# Side-chain replacements in a nanobody against a DUF488 protein

The target was a DUF488 domain-containing protein from the Bacillus cereus group.

Target sequence: MNGTLYCVCISRIKDLPDIDLKFFAVRVKKFLPDGWEYIDSLAPSKRLFSDTQNFKKEGSWNEESFQKFYKPRFRDEITNNHQAKADLKRMVLELRSGKDVAFACYCGNHQICHRGIIGEIFENVGFQVIYI

Starting nanobody binder, numbered sequentially like the target: QVQLQESGGGLVQAGGSLKLSCTASGLTLEYINVGWFRQIARKKREFVASILAGDGKTNYLDSVKGRFIISRDDAKNTLYLQMNSLKPEDTAVYYCAADEDESEDTAEEFYNYWGQGTQVTVSS

Modelled complex:
Amino acid sequence: MNGTLYCVCISRIKDLPDIDLKFFAVRVKKFLPDGWEYIDSLAPSKRLFSDTQNFKKEGSWNEESFQKFYKPRFRDEITNNHQAKADLKRMVLELRSGKDVAFACYCGNHQICHRGIIGEIFENVGFQVIYI
Amino acid sequence: QVQLQESGGGLVQAGGSLKLSCTASGLTLEYINVGWFRQIARKKREFVASILAGDGKTNYLDSVKGRFIISRDDAKNTLYLQMNSLKPEDTAVYYCAADEDESEDTAEEFYNYWGQGTQVTVSS
């Protein structure tokens, strides 16, 4: 039996079960809760993050711009990043051993955020994913 | 669900003090940017003060700097605004707000959650 992937907003981690492998995947680490591992390999690049801020300032950050602009670029960044592939593999191995995994970012809406993309990747290969 | 609830507003004479509180459920305030905005009738909400997740760096509107103090009690999951040397122009509805984005911007467009507001009235 595979474990469950929890894709969570970092401000809401009190609702998580006990989990050994917990990744905090953000561009800028402002803090690190106890028991979490910081990784930047599965966070958007500085450039992708900056471009996203421009969309928000223009009032055009929404599901459409996320799907058309952000999602393809983020997937390309992951594909071209050796460390990202290694960290994804760590998550797969943990889940296949029957242990849960947590993956967190700052953003509260997974539908327009990279944690939603990571969650989708794992759903597409048959893992259960819970969004918090 | 996420809820923010302000309290502590009221009527105060010019030169007086008030302390506003904001309690949160569904969010851990230590891990999110939080702040105070105020609205004078029919105007756009004005940034007042913020405190950043983690290190607690604070930002203030120039006109309140030195008079207002924002703070956060992580054990009580509560945000405060100590307002000293109050002036009639501080009269407004004060809102607690939380920003789940990675932005450090003070613009209201970046704040995702809002309280219902508490009235502060400063009489001359």

All structures and binding effects described here were computed, and none were measured.

## Isoleucine 32 to phenylalanine, alanine 53 to glycine

In the starting binder, the first reference, Ile32 in the CDR1 loop rested against target Ser11, and Ala53 in CDR2 against target Phe31. This variant was expected to reduce affinity and was dropped. It had no reliable placement on the target, so crowding by the new ring and loss of the alanine methyl group remained only possibilities.

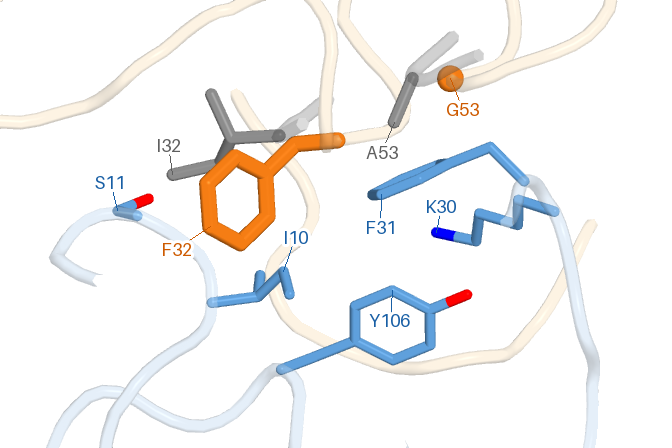
Binder isoleucine 32 to phenylalanine and alanine 53 to glycine near target Ser11 and Phe31, with old side chains gray, new ones orange and target residues blue. In every panel, a dashed line is a polar contact in that particular model; only those that persist from model to model count as bonds in the text.

## Leucine 27 to tyrosine, glutamate 100 to aspartate, glutamate 104 to aspartate

Binder Leu27 grazed target Ser11 and Arg12. In CDR3, Glu100 formed a salt bridge with target Arg12 and touched Gly108, while Glu104 paired with target Lys30. Together the replacements were expected to enhance affinity, and the variant became the reference.

Tyr27 lay more fully against target Ser11 and Arg12. Asp100 gave up its salt bridge but met target Cys107 and hydrogen-bonded to the Gly108 backbone, and Asp104 kept its pairing. Binder Glu102 gained hydrogen bonds to the backbone of target Arg27 and Val28, while binder Tyr113 lost its bond to Arg12. Shorter acids may have let CDR3 settle better, though no replacement was tested alone.

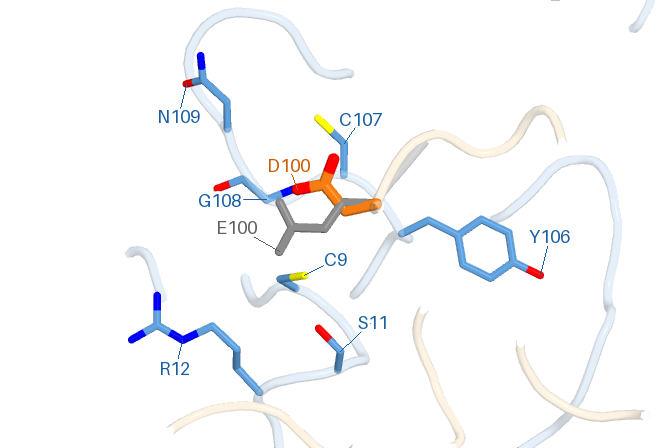
Binder glutamate 100 to aspartate beside target Arg12, Cys107 and Gly108.

## Tyrosine 27 to aspartate, tyrosine 31 to aspartate, isoleucine 32 to threonine

Binder Tyr27 leaned on target Ser11 and Arg12, Tyr31 covered target Ile10, Ser11, Ile13, Phe31 and Pro33, and Ile32 now only brushed target Ser11. A large reduction in affinity was expected, and the reference stood. No dependable complex emerged, plausibly because a small charged group suited the mostly nonpolar patch under Tyr31 poorly.

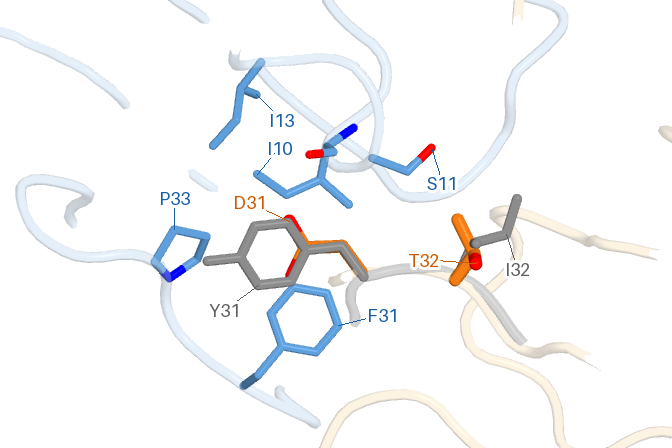
Binder tyrosine 31 to aspartate and isoleucine 32 to threonine, overlaid on the earlier pose near target Ile10, Ser11 and Phe31.

## Isoleucine 32 to leucine, aspartate 99 to serine

Binder Ile32 skimmed target Ser11, and Asp99 in CDR3 had no lasting contact. The pair was expected to enhance affinity and was carried forward. Leu32 sat more firmly against target Ser11, while Ser99 stayed clear of the target. Either leucine's different branching or the removal of a charge within CDR3 could have helped.

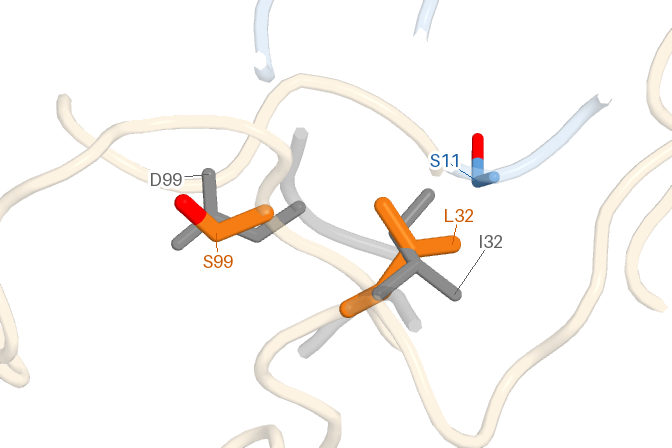
Binder isoleucine 32 to leucine and aspartate 99 to serine, with target Ser11.

## Tyrosine 27 to leucine, threonine 28 to aspartate, leucine 32 to isoleucine

Binder Tyr27 contacted target Cys9, Ser11 and Arg12, and Leu32 touched Ser11. Binder Thr28 hydrogen-bonded to that serine's backbone through both its backbone and its side chain. Affinity was expected to stay about the same, so the reference was kept.

Leu27 made only glancing contact, Ile32 still met target Ser11, and Asp28 retained just the backbone bond. Binder Asp101 also lost a backbone bond to target Lys30. These CDR1 positions appeared tolerant, which cautioned against crediting the earlier predicted gains to Tyr27 or Leu32.

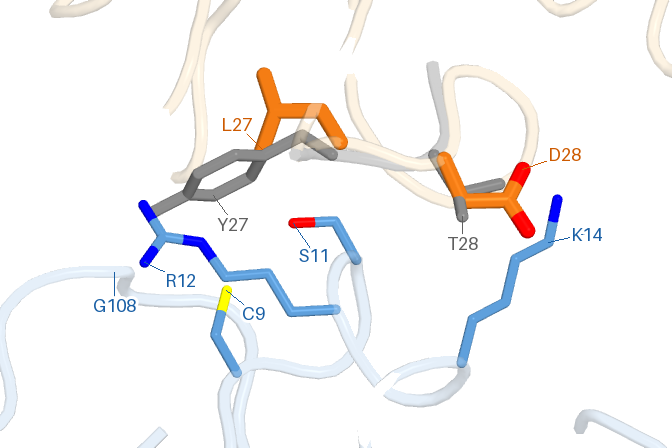
Binder tyrosine 27 to leucine and threonine 28 to aspartate near target Ser11, Arg12 and Lys14.

## Tyrosine 27 to aspartate, aspartate 100 to tryptophan, glutamate 102 to tyrosine

Binder Tyr27 lay along target Cys9, Ser11 and Arg12, and Asp100 against target Cys107 and Gly108. Binder Glu102 nestled among target Val26, Phe49 and Tyr106, bonding to the Arg27 and Val28 backbone and to Lys30. The variant was expected to reduce affinity sharply and was discarded. Its placement was uncertain, but bulky rings probably could not stand in for carboxylates that accepted backbone hydrogen bonds.

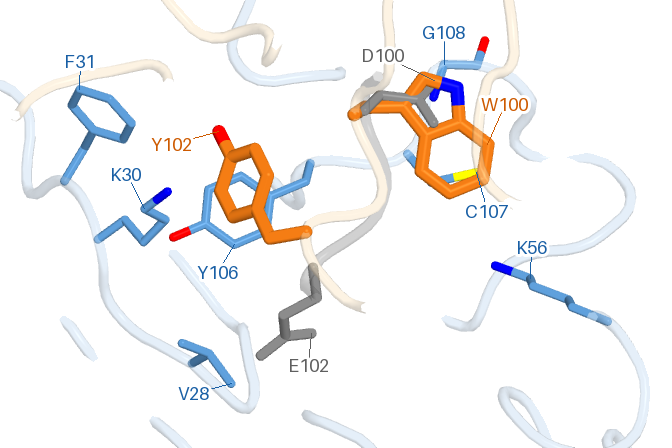
Binder glutamate 102 to tyrosine and aspartate 100 to tryptophan near target Val28, Tyr106 and Gly108.

## Tyrosine 31 to glutamate, alanine 53 to tryptophan, glutamate 109 to tyrosine

Binder Tyr31 and Ala53 both touched target Phe31, while Glu109 in CDR3 grazed target Lys56 and Lys57. The expected drop in affinity was large, and nothing was retained. With no trustworthy complex to inspect, charge on the nonpolar patch and excess bulk at binder position 53 were both possible causes.

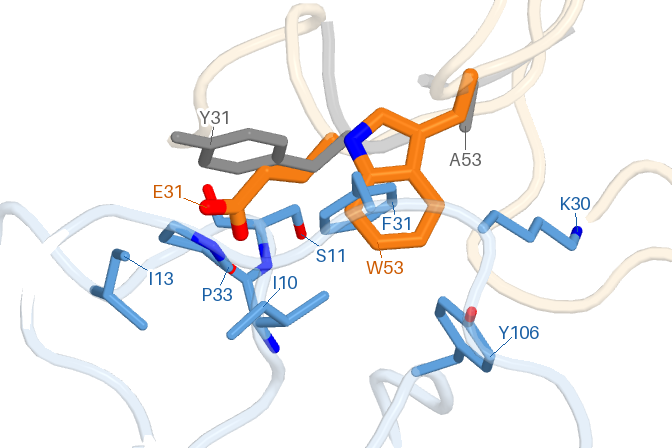
Binder tyrosine 31 to glutamate and alanine 53 to tryptophan, overlaid on the earlier pose around target Phe31 and Pro33.

## Asparagine 33 to threonine, glutamate 102 to lysine, serine 103 to lysine

Binder Asn33 brushed target Lys30, Glu102 held the backbone of target Arg27 and Val28, and Ser103 hydrogen-bonded to target Gln53. These replacements were expected to reduce affinity greatly and were set aside. No convincing arrangement was found. Lysine cannot accept hydrogen bonds as glutamate does, and the lysine-rich target surface may have repelled the added positive charge.

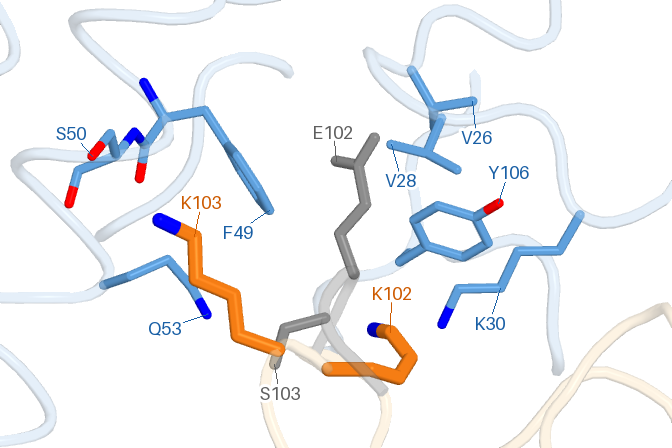
Binder glutamate 102 and serine 103 to lysine, overlaid on the earlier pose near target Val28, Lys30 and Gln53.

## Tyrosine 31 to proline, leucine 32 to aspartate, serine 103 to arginine

Binder Tyr31 filled the patch around target Phe31, Leu32 met target Ser11, and Ser103 bonded to target Gln53. A steep loss of affinity was expected, leaving the reference in place. The binder had no settled position. Proline may have both removed aromatic contact and distorted CDR1, although the other replacements could have contributed.

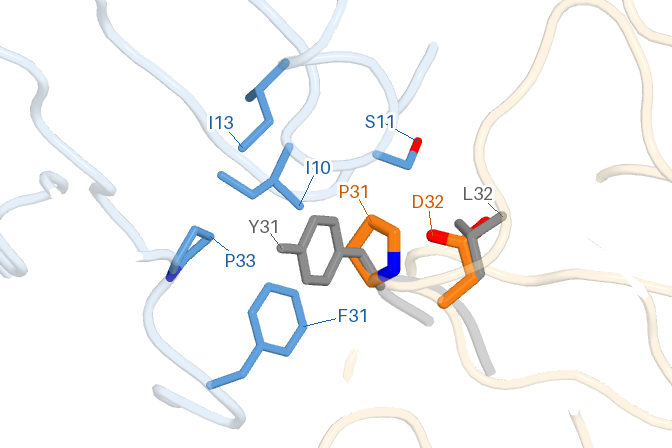
Binder tyrosine 31 to proline and leucine 32 to aspartate, overlaid on the earlier pose near target Ser11 and Phe31.

## Alanine 53 to glutamine, aspartate 100 to isoleucine, phenylalanine 110 to isoleucine

Binder Ala53 touched target Phe31, Asp100 bonded to the target Gly108 backbone, and Phe110 in CDR3 lay against target Lys56 and Lys57. This combination was expected to reduce affinity substantially and was not kept.

The new glutamine reached target Lys30, Phe31 and Tyr106, but Ile100 could not hydrogen-bond through its side chain and Ile110 lost steady contact. Binder Asp101 lost bonds to target Lys30 and Gln53, and Glu102 its bond to target Arg27. A loosened CDR3 probably outweighed the added CDR2 contacts.

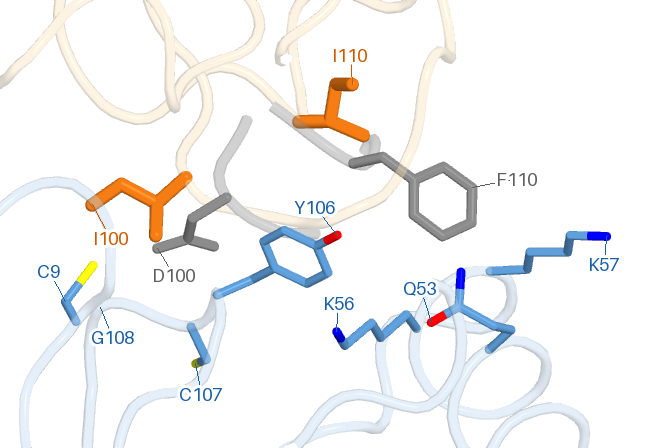
Binder aspartate 100 and phenylalanine 110 to isoleucine near target Lys56, Lys57 and Gly108.

## Glycine 26 to methionine, aspartate 55 to glycine, tyrosine 113 to histidine

The backbone of binder Gly26 bonded to target Arg12, while Asp55 and Tyr113 lightly touched target Lys30 and Gly108, respectively. Little change in affinity was expected, and the reference stayed. Met26 traded the bond for packing on target Arg12, Gly55 still grazed Lys30, and His113 lost contact. Binder Thr28 lost its side-chain bond to target Ser11, and Asp101 gained contact with target Lys56. These small exchanges may have balanced out.

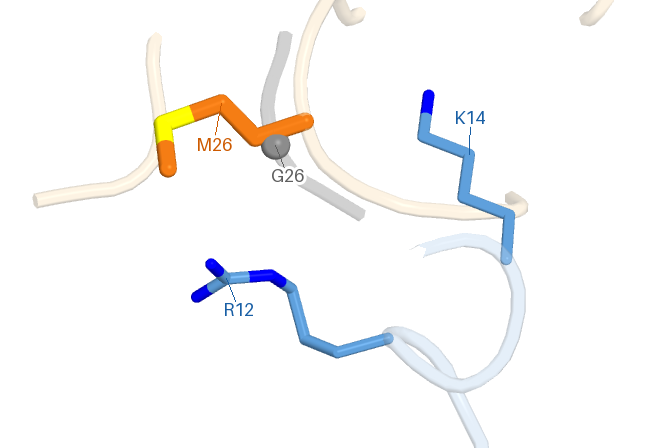
Binder glycine 26 to methionine beside target Arg12 and Lys14.

## Tyrosine 31 to tryptophan, tyrosine 113 to asparagine

Binder Tyr31 spanned the patch including target Ile13 and Phe31, whereas Tyr113 hardly reached target Gly108. Affinity was expected to fall markedly, so the variant was dropped. No reliable complex was obtained. Since histidine had been tolerated at position 113, suspicion fell on the larger tryptophan, without clearing asparagine.

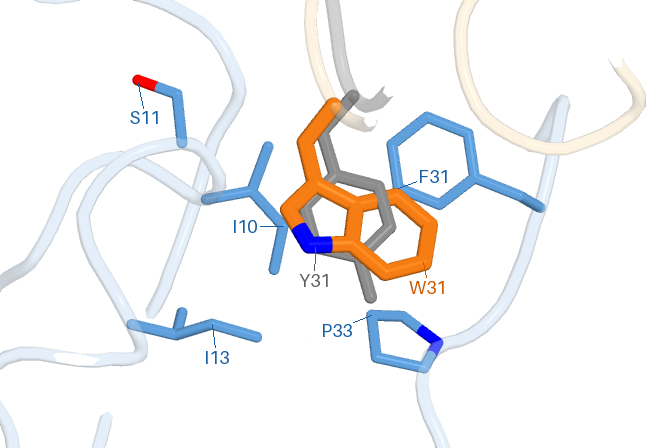
Binder tyrosine 31 to tryptophan among target Ile10, Ile13, Phe31 and Pro33.

## Threonine 28 to aspartate, aspartate 100 to glutamate, alanine 107 to aspartate

Binder Thr28 bonded to target Ser11, Asp100 engaged target Cys107 and Gly108, and Ala107 in CDR3 had no persistent contact. The variant was expected to reduce affinity and was passed over. Asp28 exchanged its side-chain bond for a salt bridge with target Lys14, Glu100 kept the same partners, and Asp107 grazed target Lys57. These contacts did not explain the decline.

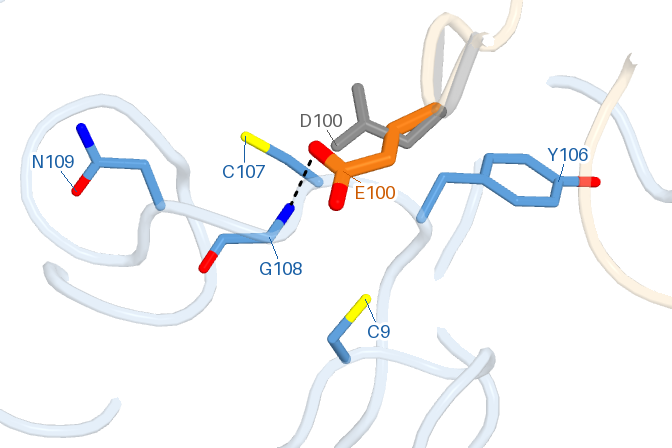
Binder aspartate 100 to glutamate beside target Cys107 and Gly108.

## Alanine 53 to proline, glutamate 109 to glutamine, tyrosine 111 to phenylalanine

Binder Ala53 rested on target Phe31, Glu109 skimmed target Lys56 and Lys57, and Tyr111 made no steady contact. This set was expected to enhance affinity and became the reference. Pro53 touched target Lys30 as well as Phe31, while Gln109 and Phe111 behaved like their predecessors. Proline's compact ring may have added contact and stiffened CDR2, but its effect was not isolated.

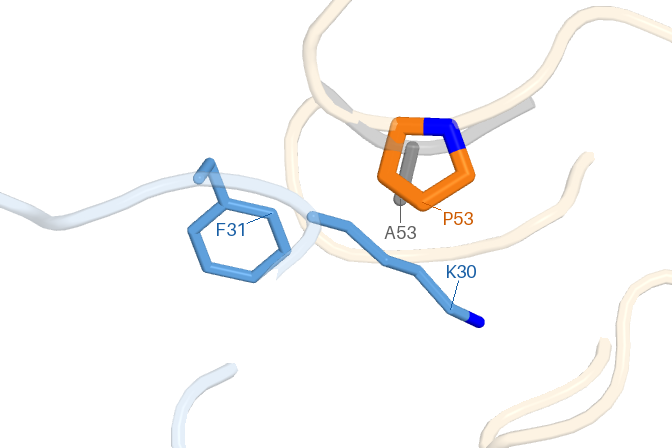
Binder alanine 53 to proline against target Lys30 and Phe31.

## Threonine 28 to aspartate, glutamate 102 to tyrosine, aspartate 105 to glutamate

Binder Thr28 shared a backbone bond with target Ser11, Glu102 bonded to the target Arg27 and Val28 backbone, and Asp105 brushed target Lys57. A large reduction in affinity was expected, and the reference held.

Asp28 and Glu105 gained salt bridges with target Lys14 and Lys57, respectively. Tyr102, however, merely rested on target Lys30 and Tyr106, and binder Asp104 lost its pairing with Lys30. Salt bridges at the edge apparently could not make up for the central hydrogen bonds.

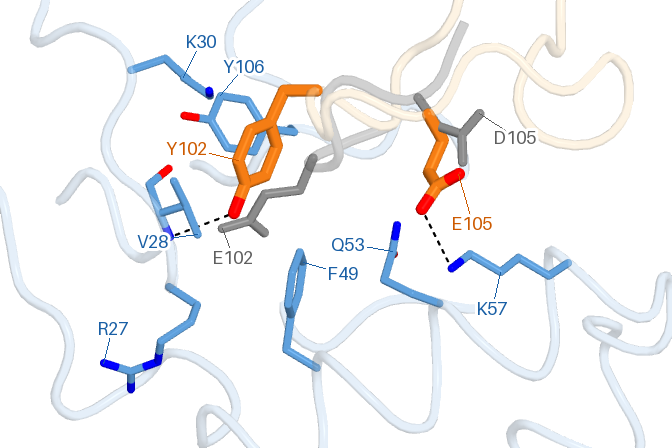
Binder glutamate 102 to tyrosine and aspartate 105 to glutamate near target Arg27, Val28, Lys30 and Lys57.

## Tyrosine 31 to tryptophan, phenylalanine 110 to glutamine

Binder Tyr31 occupied the patch around target Phe31, and Phe110 lay on target Lys56 and Lys57. The pair was expected to reduce affinity and was not adopted. Trp31 kept most partners but missed target Ile13. Gln110 lost contact, and binder Asp101 and Ser103 both released target Gln53. As with isoleucine earlier, this suggested that the Phe110 ring braced CDR3 against the lysines' hydrocarbon stems.

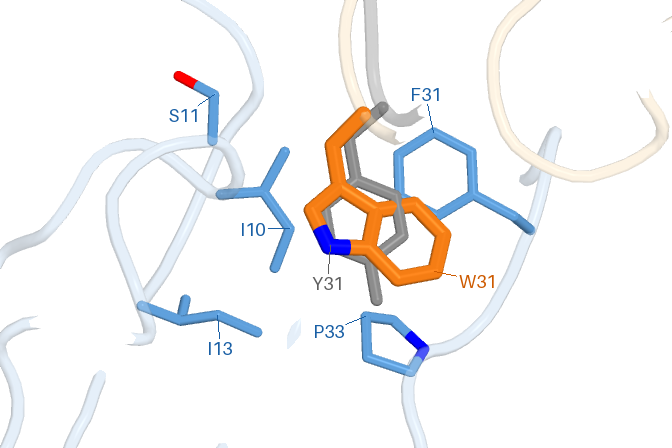
Binder tyrosine 31 to tryptophan near target Ile10, Ile13 and Phe31.

## Aspartate 100 to glutamate, aspartate 101 to glutamate, glutamate 102 to tyrosine

Binder Asp100 bonded to target Gly108, Asp101 to target Gln53 and Lys56, and Glu102 to the target Arg27 and Val28 backbone. These replacements were expected to reduce affinity severely, leaving the reference unchanged. Glu100 kept its contacts, while Glu101 retained only the salt bridge with target Lys56. Tyr102 again lacked the backbone bonds and binder Asp104 again lost target Lys30, making tyrosine the likeliest cause.

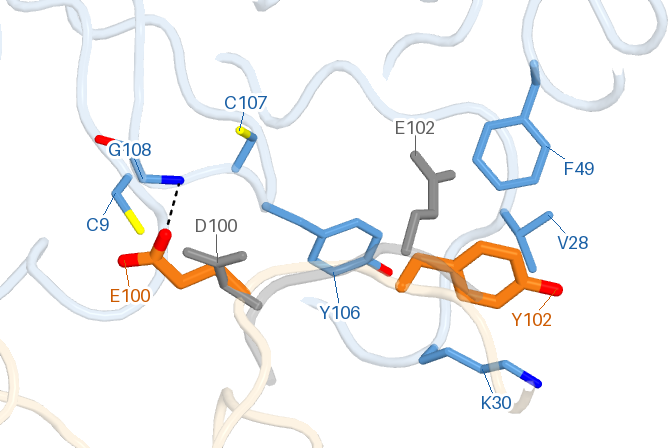
Binder glutamate 102 to tyrosine and aspartate 100 to glutamate near target Val28, Lys30, Tyr106 and Gly108.

## The resulting design

The best design was the variant that introduced Pro53, Gln109 and Phe111, which also inherited Tyr27, Leu32, Ser99, Asp100 and Asp104. It was expected to enhance affinity greatly over the starting binder, although its modelled interface carried only moderate confidence.

Final sequence: QVQLQESGGGLVQAGGSLKLSCTASGYTLEYLNVGWFRQIARKKREFVASILPGDGKTNYLDSVKGRFIISRDDAKNTLYLQMNSLKPEDTAVYYCAASDDESDDTAEQFFNYWGQGTQVTVSS

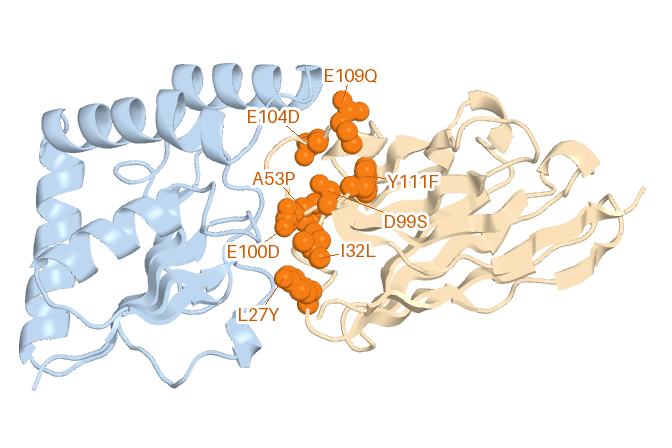
The final complex, with the target pale blue, the binder pale orange and side chains that differ from the start as orange spheres.

## What the predictions favored

The predictions favored an acidic CDR3 that combined backbone hydrogen bonds with salt bridges. At its centre, binder Glu102 reached the backbone of target Arg27 and Val28. Around it, Asp100 bonded to target Gly108, Asp101 to target Gln53 and Lys56, Ser103 to target Gln53, and Asp104 to target Lys30.

They also favored aromatic rings at binder positions 31 and 110: tyrosine on the patch of target Ile10, Ile13, Phe31 and Pro33, and phenylalanine against target Lys56 and Lys57. A compact proline or alanine suited position 53, and leucine or isoleucine suited position 32. Position 28 contributed mainly through its backbone, and position 27 accepted tyrosine or leucine.

Although replacements were always tested in groups, the predictions argued against replacing binder Tyr31, Glu102 or Phe110, putting hydrophobic side chains at position 100, or adding positive charge at positions 102 and 103. Extra salt bridges at the rim brought no predicted gain in the variants that formed them.